# Tuning a minibinder against a bacterial repressor

The target is the multidrug resistance operon repressor of Photobacterium damselae, or possibly one domain of it. The binding site is largely helical, with hydrophobic side chains bordered by charged ones. A 65-residue minibinder meets it mainly through two helices. All structures and binding outcomes here are computed, not measured.

Target sequence: MEQTDFTDSLFTLVHTIKRHVYEQVEALELEVAPMHVRVLKIINKKSPHCTANDIALMLTRDKAQITRLVNTLIAQSLVEKRSNSQDRRSQFLVLTQEGEDLIKKIRVVDESIKKKMMDGLTDKELQEITAISQKMVNNLKTK

Starting binder: GDFEEEFEEFDEEIFDELVDEFEELREAIEENADNPDSPEYKRLMKKLQKVMALLLRFIAYLLRQ

The predicted pose of the binder on its target:
Amino acid sequence: MEQTDFTDSLFTLVHTIKRHVYEQVEALELEVAPMHVRVLKIINKKSPHCTANDIALMLTRDKAQITRLVNTLIAQSLVEKRSNSQDRRSQFLVLTQEGEDLIKKIRVVDESIKKKMMDGLTDKELQEITAISQKMVNNLKTK
Amino acid sequence: GDFEEEFEEFDEEIFDELVDEFEELREAIEENADNPDSPEYKRLMKKLQKVMALLLRFIAYLLRQ
């Protein structure tokens, strides 16, 4: 198989995955933008000690932009602030129950797409894609 | 930092960034296709191969969960 055929096949696959995730998330009719979802995911990951500075570093964005995104999420009752006894100049950010419910809805979509992709795959096929991916990674480590 | 990191729940963010880079690299390679022996084309192709390997590894991880 020529490398162009593999490249096109992989391109089609990753865009099909991305399109299905987008369509399923759009069907949820969430009132948050994609960047707000990214911020919510970081807060969830770093809970209960997430700061705006943590988010700014992870997203490579200035703190003023992150502060505006966070204030939007607080206004929507998806995020709330908690006291930081170790540094009074910053506050911890945590998800509200509504924020947690939103993240759970998104994760359900992600799991549904994974299950559809897995349909009809054998254990041998899964072992083969794992081995091939590791071999390609190892090839790129050598000079 | 290199390619030794394990994928976790935040793999979706890494996936989205890799897909965006994949798109950009394919466009840049097409724009440089008249000069396939150029250093720029070769550099783009090497980056593409790396991004494709990481995307395949991510997909393999998702399928094993």

Mutations always refer to the binder, and each design is compared with the best design so far.

## E23I and I59V

Is this binder improved by E23I and I59V?

Prediction: It appears not; little changes. In helix 1, I23 rests against target F11 just as E23 does. In helix 2, the smaller V59 keeps target L13 but loses I17, apparently at little cost. The starting design stays.

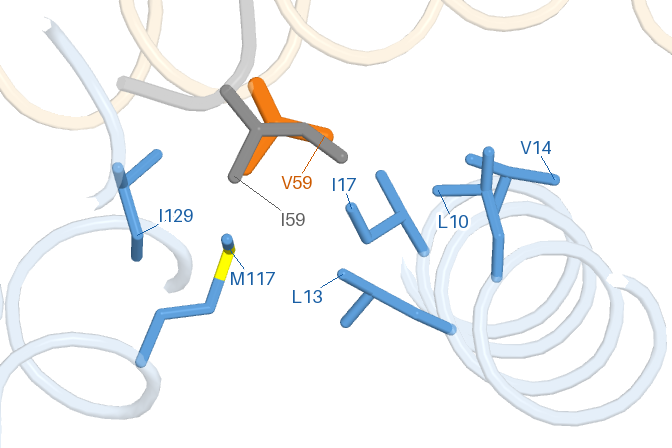
I59V near target L13 and I17, with the old side chain gray, the new one orange and target residues blue. These views use one predicted model apiece and draw its polar contacts as dashes; only those that persist from model to model count as bonds in the text.

## F15A and Q49S

Would ordering F15A with Q49S give me a better binder?

Prediction: No, a far worse one. Binder F15, in helix 1, lies against target V14 and I17, while Q49 only grazes the target. The variant has no reliable modelled pose. Losing the aromatic ring is the likelier cause, though neither mutation is tested alone.

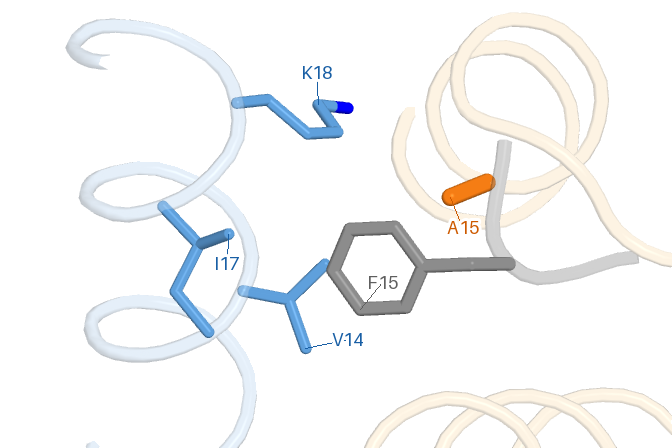
F15A beside target V14, I17 and K18.

## I59M

Is I59M likely to make the binder stickier toward the target?

Prediction: No, likely unchanged. Like valine, methionine keeps target L13 and loses I17, suggesting that this position tolerates different hydrophobic shapes. I59 stays.

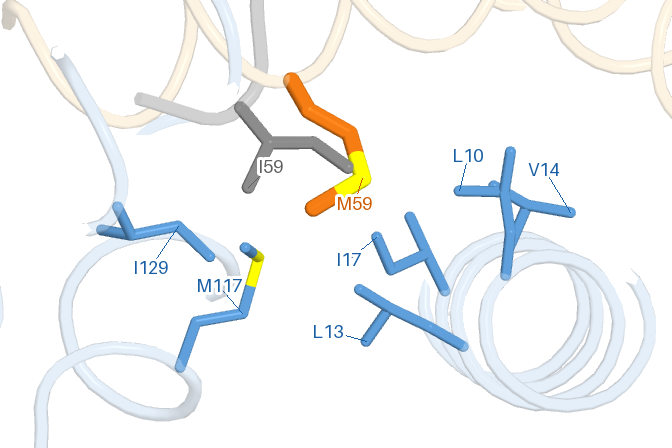
I59M near target L13, V14 and I17.

## E9M, Q49N, A53D and R57T

Do E9M, Q49N, A53D and R57T reduce the binder's predicted affinity?

Prediction: Yes, it seems to fall sharply, and no dependable pose emerges. Beforehand, binder E9 and Q49 make little contact, while A53 and R57 in helix 2 meet target M136 and V137. Placing aspartate's charge against methionine may be costly, but the mutations cannot be separated.

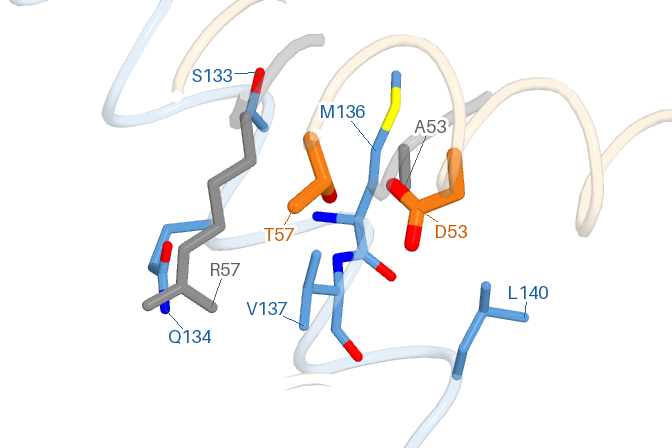
A53D and R57T near target M136 and V137.

## E12W

Would swapping the best design so far for the E12W variant improve our hit?

Prediction: Yes, an improvement. In helix 1, E12 forms a salt bridge with target K41 but sits near the like-charged D110. Tryptophan gives up that bridge, settles against target I17 and V21, and hydrogen-bonds to D110. Its large ring and NH donor plausibly suit this mix of hydrophobic and acidic neighbors. Binder R57 also ends up near the positive target K141. E12W is carried forward.

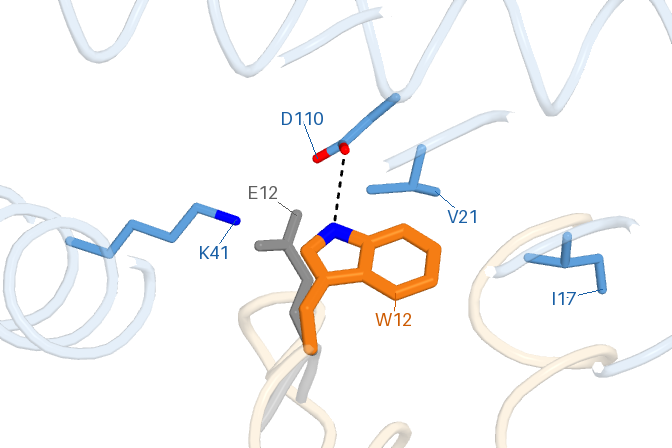
E12W among target I17, V21, K41 and D110, with the old binder laid onto the new pose.

## K50M and R57H

Is this binder improved by K50M and R57H?

Prediction: It appears so. Both helix 2 positions keep their partners, target L140 and V137 respectively, and binder E23 gains contact with target H15. Methionine may suit leucine better than lysine does, and the mostly neutral histidine removes the like-charge pairing with K141. Either could explain the gain, and both are kept.

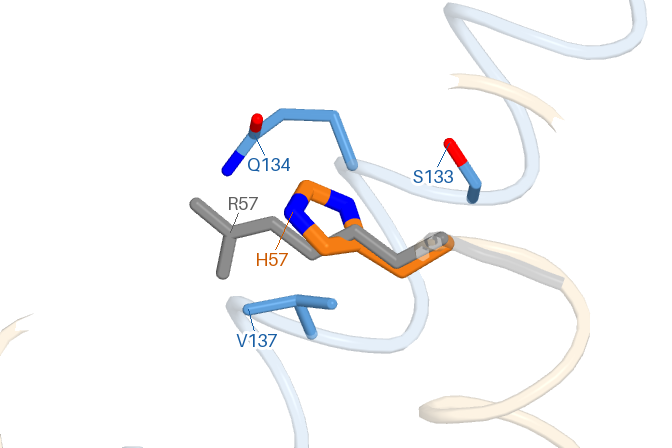
R57H near target S133, Q134 and V137.

## E9D, V19F, F22A and L62M

Would ordering E9D, V19F, F22A and L62M together give me a better binder?

Prediction: No, a much worse one. Binder F22, in helix 1, spans target T7, L10, F11 and V14, whereas alanine reaches only F11. The shorter D9 loses the salt bridge that E9 now makes with target R107. Broader contact from F19, and M62 settling against target M117, seem not to compensate.

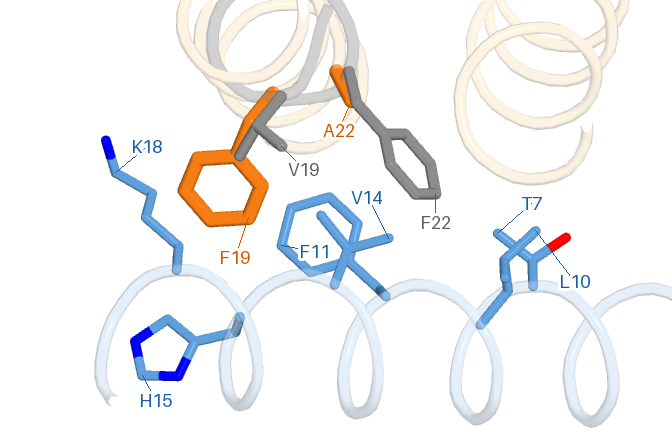
V19F and F22A near target L10, F11, V14 and H15.

## F10I, E13Y, F15A and M50L

Are F10I, E13Y, F15A and M50L likely to make the binder stickier?

Prediction: No, likely far less sticky. Binder Y13 trades salt bridges, including one to target R38, for hydrophobic contacts around V21 and P34. L50 still meets target L140. However, I10 loses the loop's backbone hydrogen bond to target K41, and A15 loses hold of V14, I17 and K18. This again suggests that F15 matters, without isolating it.

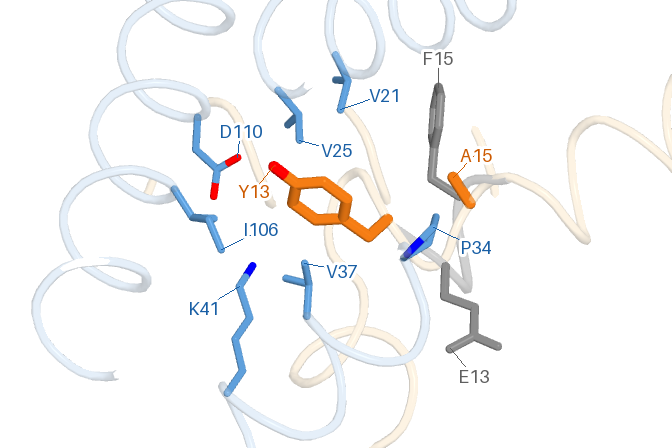
E13Y and F15A, shown with target V21, V25, P34 and V37.

## E5T, E17Q, L62F and R64N

Do E5T, E17Q, L62F and R64N reduce the binder's predicted affinity?

Prediction: No, it seems to increase. Near the end of helix 2, L62 only brushes target D110, I113, K114 and M117, while the larger F62 presses against them. N64 turns R64's contact with target T130 into a hydrogen bond and also meets L126. Neighboring L63 gains target M118. Binder T5 and Q17 hardly engage the target, so a closer fit at the helix end is the likely explanation. All four mutations are carried forward.

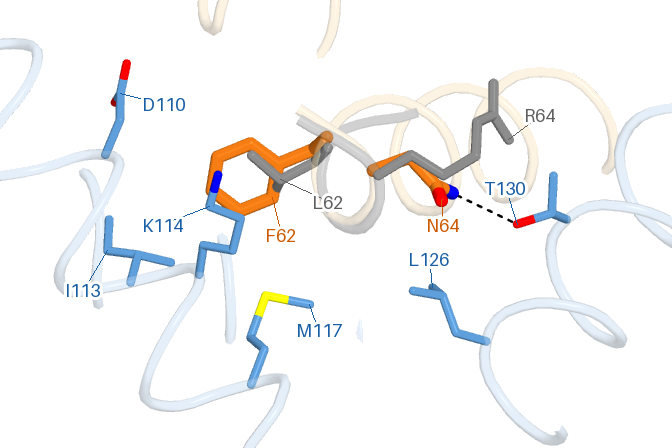
L62F and R64N near target I113, K114, M117, L126 and T130.

## F22L, M50S, I59L and Q65D

Would swapping the best design so far for the F22L, M50S, I59L and Q65D variant improve our hit?

Prediction: No, a setback. Binder L22 keeps only target F11, S50 scarcely reaches L140, and L59 keeps I17 but loses L13. The terminal D65 preserves the backbone hydrogen bond to target K114. Thinner hydrophobic packing probably explains the decline, though no single mutation can be blamed.

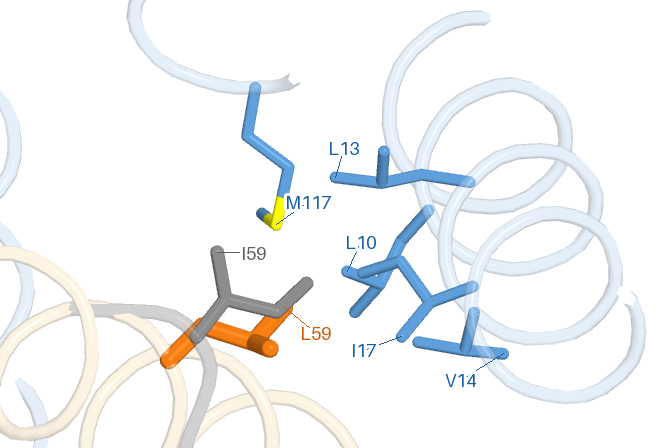
I59L near target L13, V14 and I17.

## Q49N and M52Q

Is this binder improved by Q49N and M52Q?

Prediction: It appears not; binding stays about level. In helix 2, Q52 retains methionine's contacts with target F6, T7 and L10 and adds a hydrogen bond to T7. N49 remains peripheral, and binder V19 loses target K18. Neither mutation is kept.

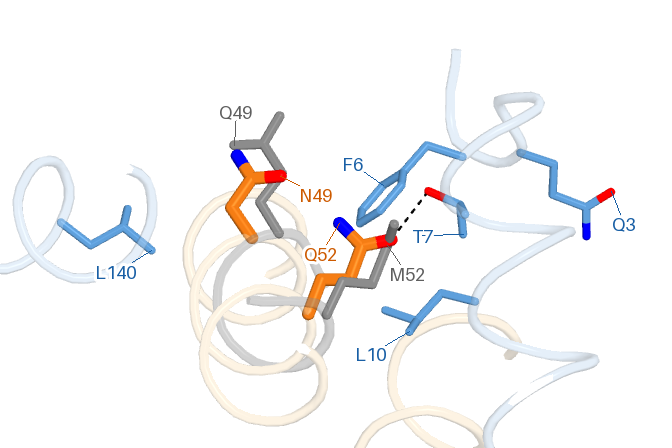
M52Q and Q49N near target Q3, F6, T7, L10 and L140.

## E13V and F58L

Would ordering E13V with F58L give me a better binder?

Prediction: No, an equivalent one. Binder V13 keeps glutamate's contact with target R38 and adds P34, while E9 gains a salt bridge to K41. Position 58 has no steady target contact either way. An acid at 13 seems dispensable here, but the best design so far stands.

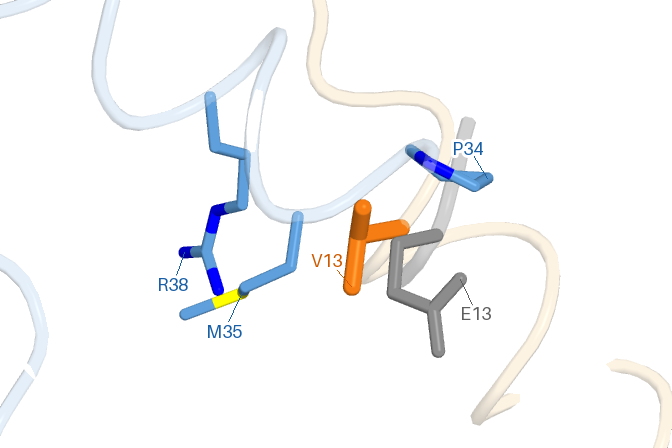
E13V near target P34, M35 and R38.

## M52Q

Is M52Q alone likely to make the binder stickier?

Prediction: No, likely unchanged. Glutamine, similar in length to methionine, again keeps the packing and hydrogen-bonds to target T7. That bond may merely repay the cost of taking an amide out of water. M52 stays.

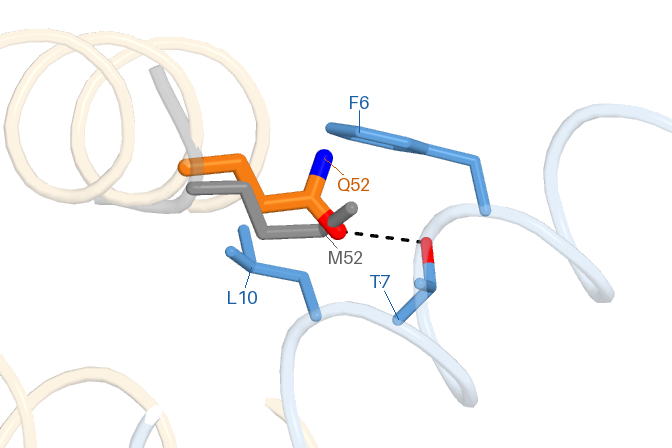
M52Q beside target F6, T7 and L10.

## Q49N

Does Q49N alone reduce the binder's predicted affinity?

Prediction: No, it seems steady. Glutamine skims target Q3 and L140, and asparagine only L140, so there is little to lose. This makes Q49N an unlikely cause of the earlier drop with E9M, A53D and R57T. Q49 stays.

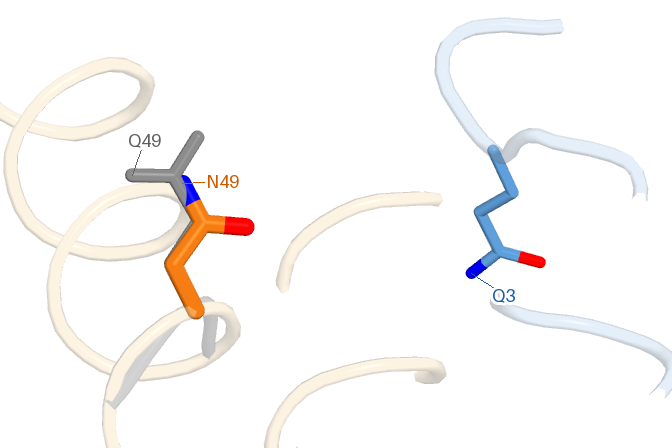
Q49N near target Q3.

## E9F and L55P

Would swapping the best design so far for the E9F and L55P variant improve our hit?

Prediction: No, a major setback, with no trustworthy pose. Phenylalanine cannot replace the salt bridge from binder E9 to target R107. L55 lies against target V14 from within helix 2, where proline would probably disrupt the backbone. Either change could be responsible.

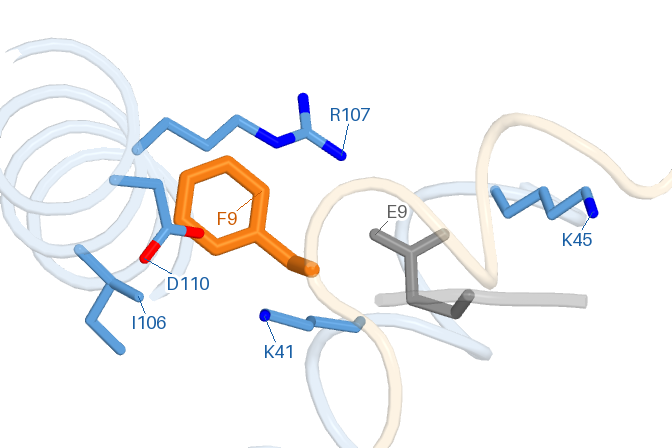
E9F near target K41 and R107, with the variant laid onto the earlier design's pose.

## W12I, E13D, F22T and M52H

Is this binder improved by W12I, E13D, F22T and M52H?

Prediction: It appears not; binding worsens greatly. Binder I12 keeps target V21 but loses I17 and the hydrogen bond to D110. T22 hardly reaches target F11, H52 loses F6, and D13 shifts from R38 to P34. Removing two large aromatics is a plausible cause, although the changes come together.

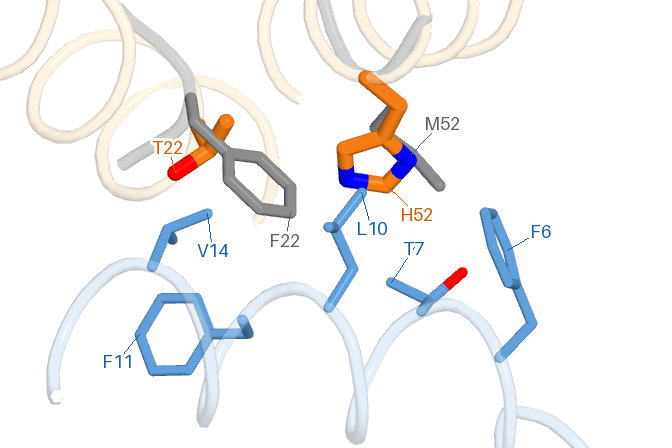
M52H and F22T near target F6, T7, L10 and F11.

## The overall best design

The best design carries E5T, E12W, E17Q, K50M, R57H, L62F and R64N. It is predicted to bind far better than the starting design, with a confidently modelled interface.

Final binder: GDFETEFEEFDWEIFDQLVDEFEELREAIEENADNPDSPEYKRLMKKLQMVMALLLHFIAYFLNQ

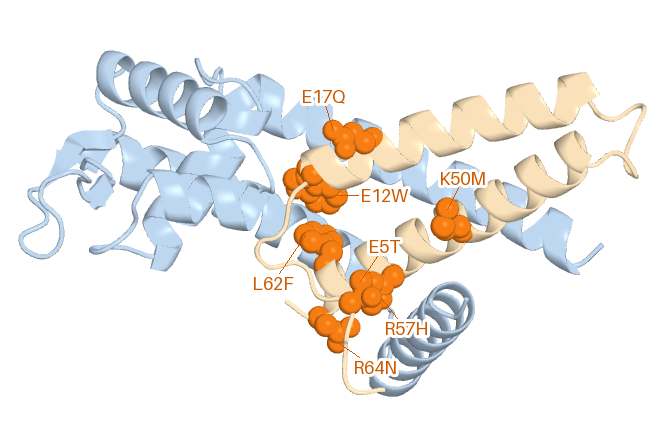
The final complex, with the target pale blue, the binder pale orange and side chains that differ from the start as orange spheres.

## What this target wants

The predictions favor large aromatics on binder helix 1: W12 against target I17, V21 and D110, F15 against V14 and I17, and F22 across T7, L10, F11 and V14. Only W12's benefit is isolated, but every design that shrinks one of these fares worse.

On binder helix 2, they favor M50 against target L140, a mostly neutral H57 at V137, a bulky F62 by I113 and M117, and a hydrogen-bonding N64 at T130, all supported by combined mutations. Around this core, binder E9, D11, D20 and R26 pair with the opposite charges of target R107, R38, K18 and D8.

There is modelled latitude for valine at binder position 13, isoleucine at 23, asparagine at 49, glutamine at 52, and valine or methionine at 59. The predictions argue against trimming the aromatics and, more tentatively, against replacing E9, putting a charge at 53 or introducing proline into helix 2.